# An antibody Fv against a Thomasclavelia DNA-packaging protein

An aspartate at the middle of a strongly acidic loop was the landmark of this site, with a largely hydrophobic helical surface beside it. The target was a DNA-packaging protein from Thomasclavelia, possibly a single domain of it.

Target sequence: MDQKNKSFYLEKIKILLDIDDTDIYDSKIEILLSGAINTLKKAGIPEIEKDSELATNYAICLALETSKLMDMDFNSDILQRLYITSVVTLRTEFTDEK

Starting Fv: VH: EVQLVQSGPELKKPGASVKVSCKASGYEFTDYRINWVRQAPGQGLEWMGWIKTSTGEPTYADDFKGRFVFSLDTSVSTAYLQISSLKAEDTAVYYCERRGLSSNWGQGTLVTVSS VL: DIQVTQSPSSLSASVGDRVTITCITSTDTLFNLNWYQQKPGKVPKLLISGASYLAPGVPSRFSGSGSGTDFTLTISSLQPEDVATYYCLQRFNYPRTFGQGTKVEIK

Every structure and binding effect here, however plausible, is a prediction and was not measured. Numbering runs sequentially along each chain, without an antibody numbering scheme.

Initially, the Fv's arginines faced the target's acidic loop, Asp18 to Asp23, while light-chain Leu30, Phe31 and Phe92 covered the helices. Each round modified the reference, meaning the best design so far.

## 1. Heavy-chain Y32R+G100P, light-chain R91H+F92I

The predicted effect of these four swaps was a large decrease in binding. Heavy-chain Arg32 gained a salt bridge to the target's Asp21, but Pro100 lost glycine's backbone hydrogen bond to it. In light-chain CDR3, His91 gave up salt bridges to target Asp18 and Asp20, and Ile92 lost the packing on Leu16 and Thr56. No single swap could be blamed.

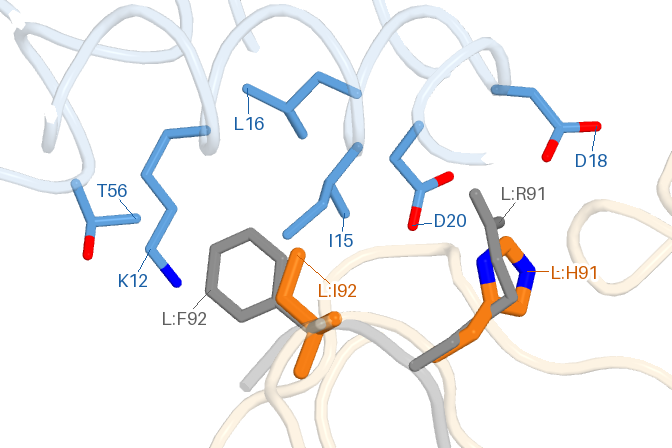
Light-chain R91H+F92I near Lys12, Leu16, Asp18, Asp20 and Thr56, with old side chains gray, new ones orange and target residues blue. Each close-up shows one of several predicted models, with close polar atoms joined by dashes; the text follows the consensus of the predictions, so the two can differ.

## 2. Light-chain F31K+Y53S

Modelled affinity was reduced after F31K+Y53S. In CDR1, Phe31 had rested on the target's Leu16, Ile78 and Leu82, whereas lysine kept only Ile78. Neighbouring Asn32 also lost its hydrogen bond to the backbone of target Ile15. Position 53 made no lasting contact either way, so a charge replacing the ring on this hydrophobic patch was the likelier cause.

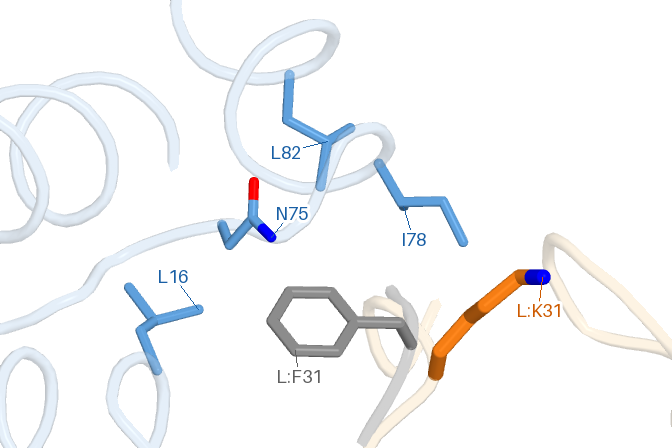
Light-chain F31K beside target Leu16, Ile78 and Leu82.

## 3. Heavy-chain G100S

With G100S, binding held steady in the model. Serine at this CDR3 position only grazed the target's Asp21, suggesting that glycine's backbone hydrogen bond there was dispensable.

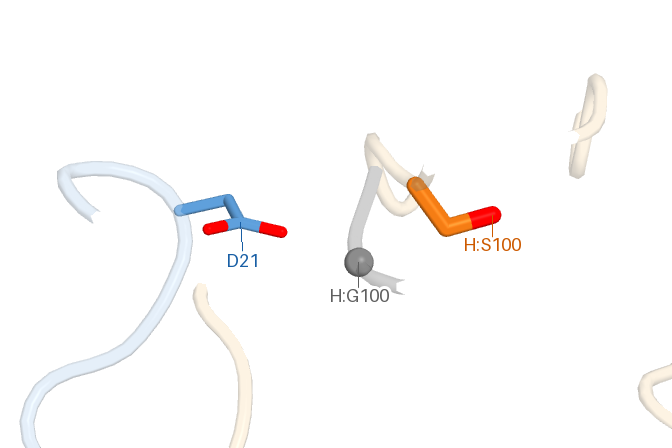
Heavy-chain G100S beside target Asp21.

## 4. Light-chain F31D

Relative to the reference, F31D gave a poorer predicted binder. Like lysine, aspartate kept only target Ile78, and light-chain Asn32 again lost its hydrogen bond. Minor new packing elsewhere did not compensate. The patch apparently favored a large, uncharged side chain over either charge.

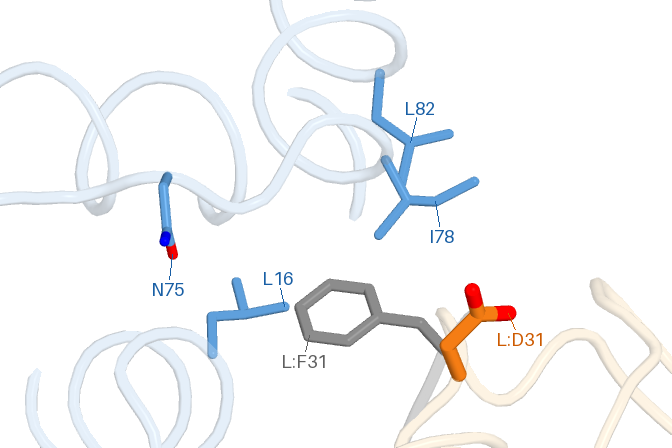
Light-chain F31D beside target Leu16, Ile78 and Leu82.

## 5. Light-chain Y53K+F92Y

According to the prediction, Y53K+F92Y left the Fv no better or worse at holding the target. Tyr92 kept its contacts with target Lys12 and Leu16 and now hydrogen-bonded to Thr56, while Lys53 found no steady partner. An added hydroxyl seemed tolerable at 92, without evident benefit.

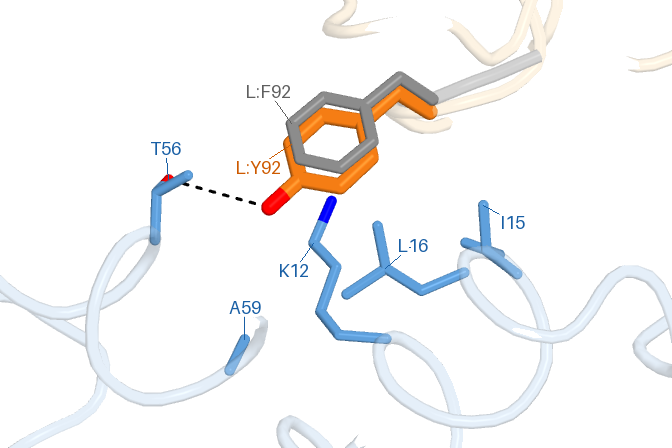
Light-chain F92Y among target Lys12, Leu16 and Thr56.

## 6. Heavy-chain R33E, light-chain Y94A

The computed change for this pair was a steep fall in binding. Arg33, in heavy-chain CDR1, had formed salt bridges with the target's Glu11 and Asp23 and hydrogen-bonded to the Asp20 backbone. Glutamate lost all three and brought negative charge to an acidic surface. Light-chain Ala94 also lacked tyrosine's hydrogen bond to target Glu11 and its packing on Ile15, so both swaps may have contributed.

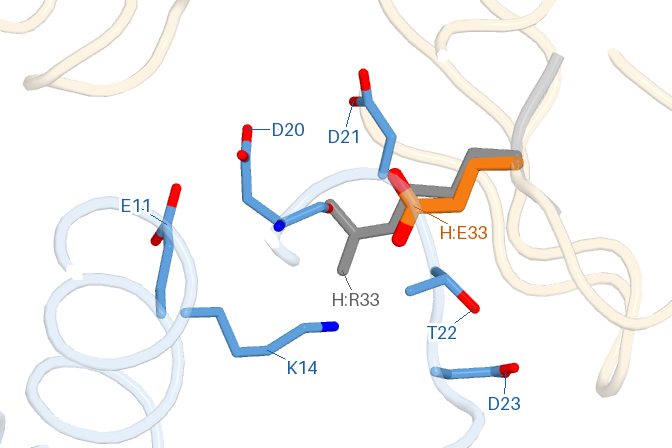
Heavy-chain R33E near target Glu11, Asp20, Asp21 and Asp23.

## 7. Heavy-chain R33G+W50D+G100F, light-chain F92P

Predicted affinity was greatly reduced after these swaps. Heavy-chain Gly33 retained only a backbone hydrogen bond to target Asp21, and Asp50 placed a like charge near that residue. Light-chain Pro92 lost the bond to target Lys12 and the packing on Leu16 and Thr56. Heavy-chain Phe100 reached the target's Ile19, Thr22 and Tyr25, but any benefit was hidden among the losses.

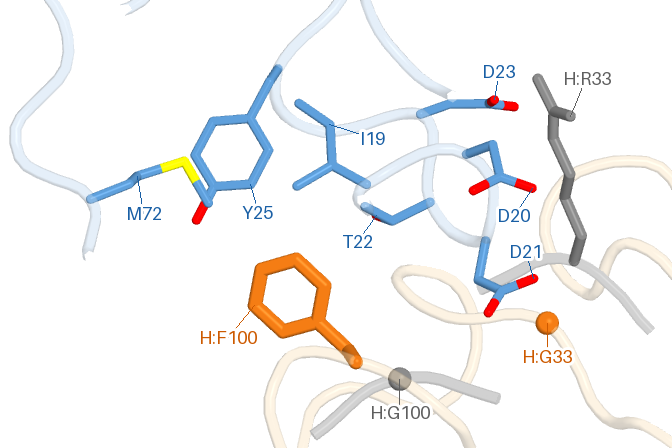
Heavy-chain R33G+G100F near target Ile19, Asp21, Thr22, Asp23 and Tyr25.

## 8. Heavy-chain G100K

With G100K, modelled binding stayed level. Lysine replaced glycine's backbone bond with only a glancing contact on target Asp21. Positive charge near the acidic loop apparently earned nothing without a salt bridge.

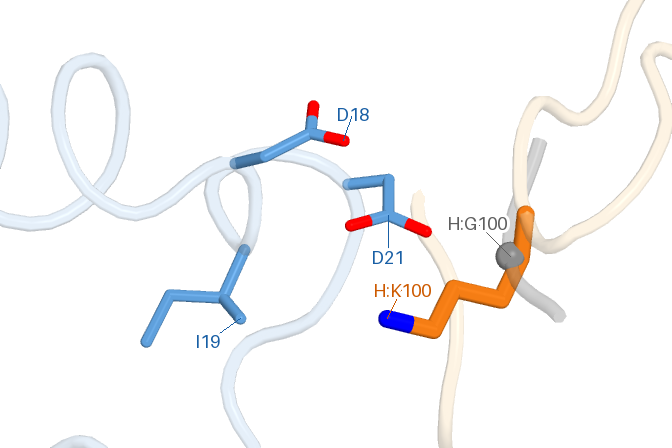
Heavy-chain G100K near target Asp18, Ile19 and Asp21.

## 9. Heavy-chain R33K, light-chain F92P

Against the reference, this pair made a far poorer predicted binder. Heavy-chain Lys33 kept the charge and the bonds to the target's backbone, yet lost both salt bridges, perhaps because it lacked arginine's reach and forked tip. Light-chain Pro92 again shed phenylalanine's contacts, settling on target Ile15. New salt bridges elsewhere did not rescue the design, and the two swaps could not be separated.

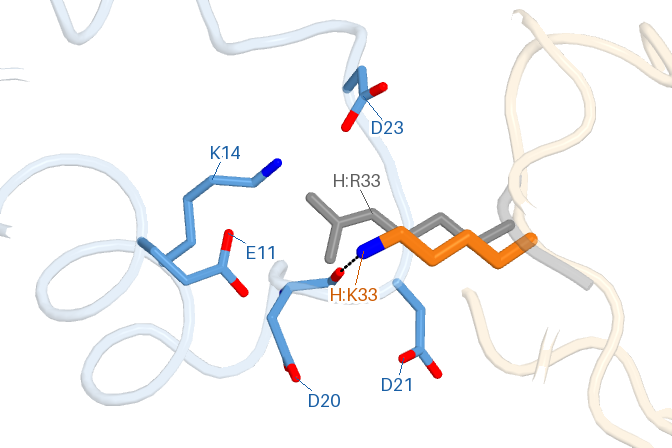
Heavy-chain R33K near target Glu11, Asp20 and Asp23.

## 10. Heavy-chain G100Y

By the prediction, G100Y made the Fv better at holding the target. Tyrosine exchanged the backbone bond to target Asp21 for packing on Thr22 and a hydrogen bond to Tyr25. These contacts, which serine and lysine had not made, may have contributed, though the cause remained uncertain. This design became the reference.

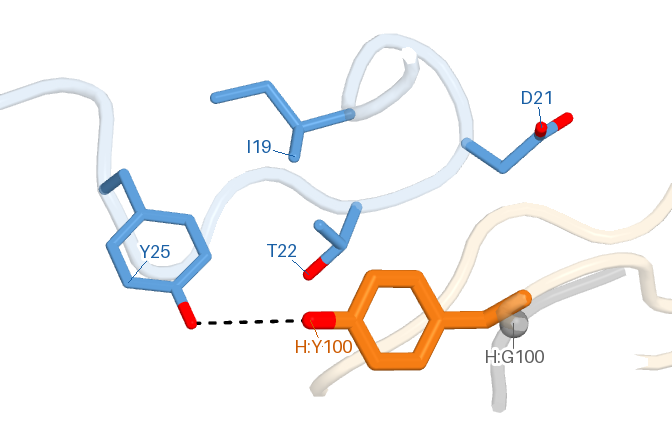
Heavy-chain G100Y near target Asp21, Thr22 and Tyr25.

## 11. Light-chain N32Q

The predicted change in binding for N32Q was negligible. Glutamine preserved the hydrogen bond to the backbone of target Ile15 and added some packing on it, so the longer amide seemed merely to fit. The reference stayed as it was.

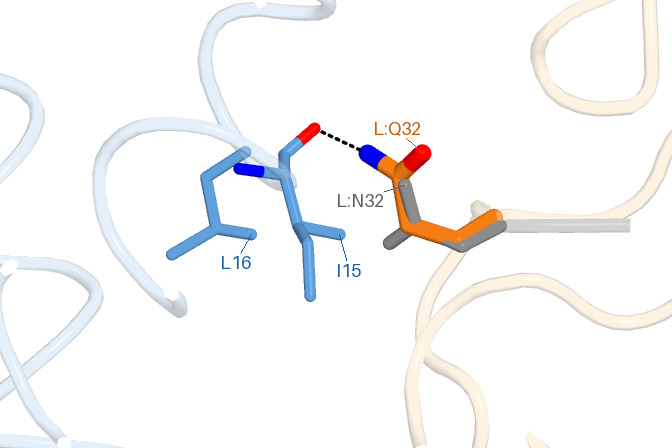
Light-chain N32Q beside target Ile15 and Leu16.

## 12. Heavy-chain D31N, light-chain L30D+Y53F+R96L

Computed affinity was sharply reduced after these swaps, and the complex could not be modelled reliably. Previously, heavy-chain Asp31 had touched target Thr22 and Ile24. On the light chain, Leu30 had lain against target Thr56 and Ile60, Tyr53 against Ile78, and Arg96 had paired with Asp20 and Asp21. Charging a hydrophobic contact and removing those salt bridges were plausible causes, but there were no dependable new contacts to check.

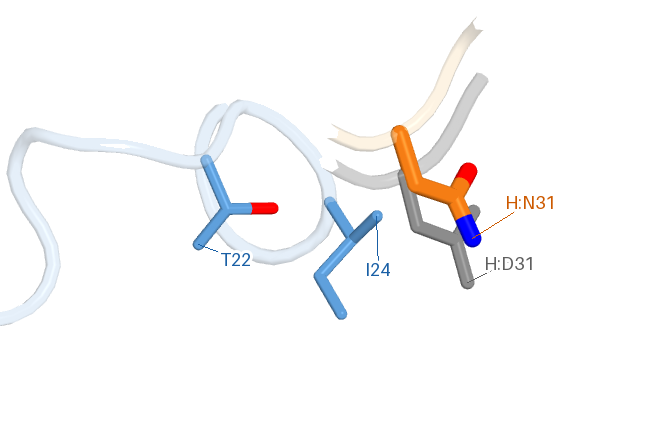
Heavy-chain D31N near target Thr22 and Ile24.

## 13. Light-chain L30W+Y94P

With L30W+Y94P, binding dropped in the model. Trp30 kept leucine's contacts with target Thr56 and Ile60 and also reached Leu82. Pro94, however, lost tyrosine's hydrogen bonds to target Glu11 and Asp20 and its packing on Glu11 and Ile15, making it the likelier culprit.

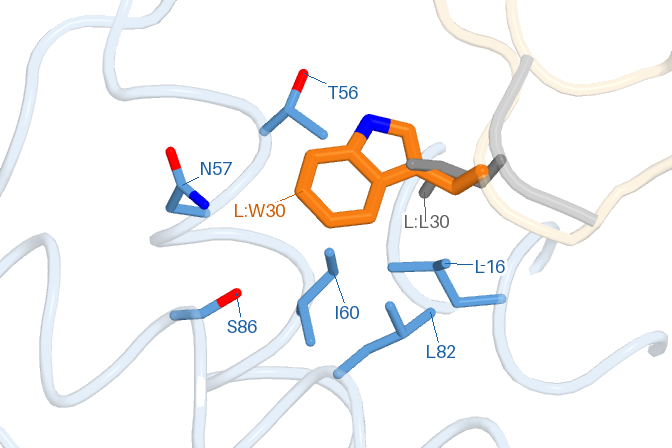
Light-chain L30W against target Thr56, Ile60 and Leu82.

## 14. Light-chain F31Y+N32V

Compared with the reference, F31Y+N32V produced a better predicted binder. Tyr31 kept the ring on target Ile78 and Leu82, added Leu16 and Leu79, and hydrogen-bonded to the Leu16 backbone. Val32 traded a hydrogen bond for packing on target Ile15. Fuller coverage of the hydrophobic patch probably helped, although neither swap was tested alone. Both were carried forward.

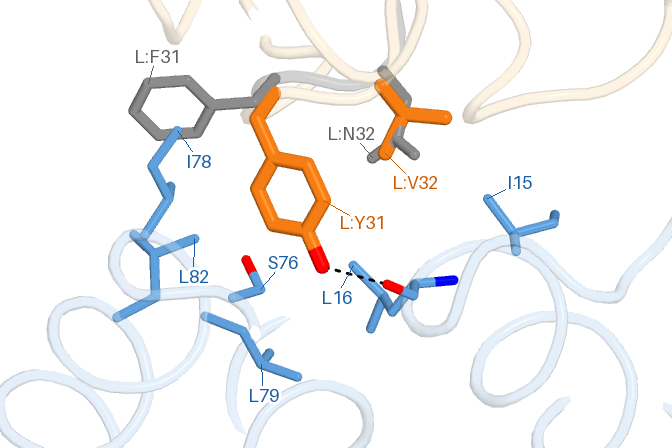
Light-chain F31Y+N32V among target Ile15, Leu16, Ile78, Leu79 and Leu82.

## 15. Heavy-chain Y100L, light-chain A55L

According to the prediction, the Fv held the target about equally well with this pair. Heavy-chain Leu100 lost the contacts with target Thr22 and Tyr25, and light-chain position 55 stayed off the interface. This cast doubt on those contacts as the explanation for round 10. The reference kept Tyr100 and Ala55.

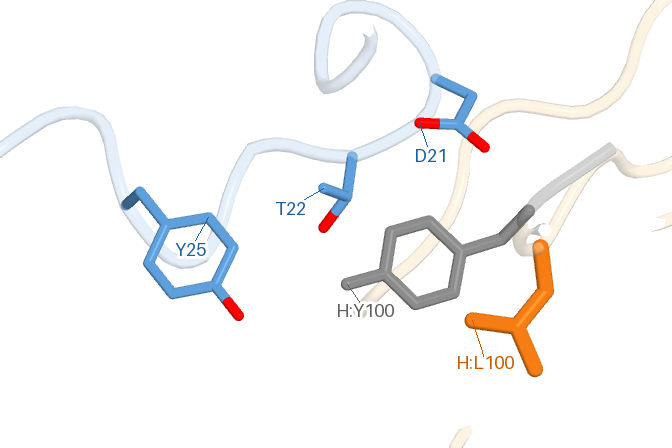
Heavy-chain Y100L near target Asp21, Thr22 and Tyr25.

## 16. Heavy-chain S54N, light-chain Y53N+R91H+N93E

The predicted change for these four swaps was an increase in binding. In light-chain CDR2, Asn53 packed on target Phe74 and hydrogen-bonded to Asn75, where tyrosine had only brushed the surface. Light-chain Tyr31 reached both residues too.

Light-chain His91 replaced two salt bridges with a hydrogen bond to target Asp20. Heavy-chain Asn54 and light-chain Glu93 lost hydrogen bonds to target Asp23 and Lys12, respectively. Engaging the Phe74 loop may have outweighed these losses, but no swap was isolated. All four were kept.

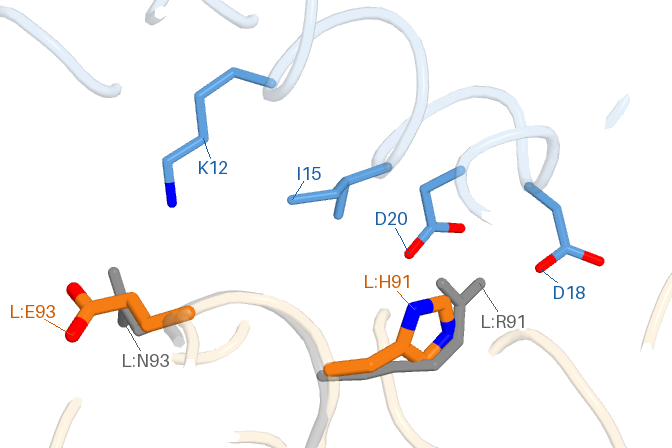
Light-chain R91H+N93E near target Lys12, Ile15, Asp18 and Asp20.

## The final design

Round 16 gave the best design, combining heavy-chain S54N+G100Y with light-chain F31Y+N32V+Y53N+R91H+N93E. It was predicted to bind far better than the starting Fv, with a confidently modelled interface.

Final Fv: VH: EVQLVQSGPELKKPGASVKVSCKASGYEFTDYRINWVRQAPGQGLEWMGWIKTNTGEPTYADDFKGRFVFSLDTSVSTAYLQISSLKAEDTAVYYCERRYLSSNWGQGTLVTVSS VL: DIQVTQSPSSLSASVGDRVTITCITSTDTLYVLNWYQQKPGKVPKLLISGASNLAPGVPSRFSGSGSGTDFTLTISSLQPEDVATYYCLQHFEYPRTFGQGTKVEIK

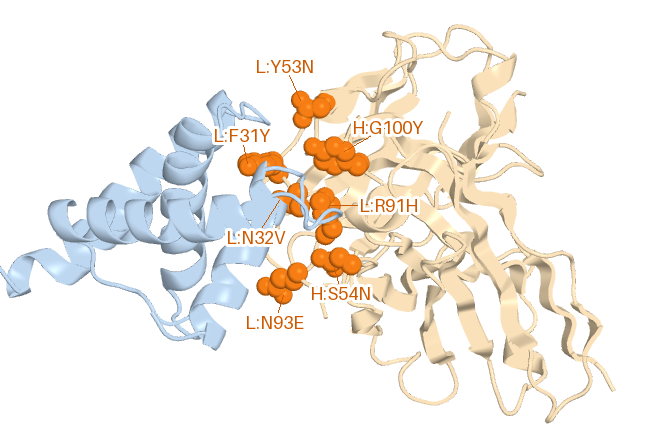
The final complex, with the target pale blue, the binder pale orange and side chains that differ from the start as orange spheres.

## What the target wants

On the acidic side, the predictions favored arginines placed to form salt bridges: heavy-chain Arg33 with target Glu11 and Asp23, heavy-chain Arg99 with Asp18 and Asp21, and light-chain Arg96 with Asp20 and Asp21. Arg99 was never varied, and the other two only alongside further swaps. Light-chain 91 could be histidine in the right company. Tyrosine beat glycine at heavy-chain 100, though it had no steady contact in the final model.

On the helical side, they favored uncharged light-chain residues: Leu30 against target Thr56 and Ile60, Tyr31 across Leu16, Ile78, Leu79 and Leu82, Val32 on Ile15, an aromatic at 92 and Tyr94 between Glu11 and Ile15. Asn53 extended the interface to target Phe74 and Asn75.

The predictions argued against charge at light-chain 31 and, on evidence from combined swaps, against replacing heavy-chain Arg33 or stripping the rings from light-chain 92 and 94.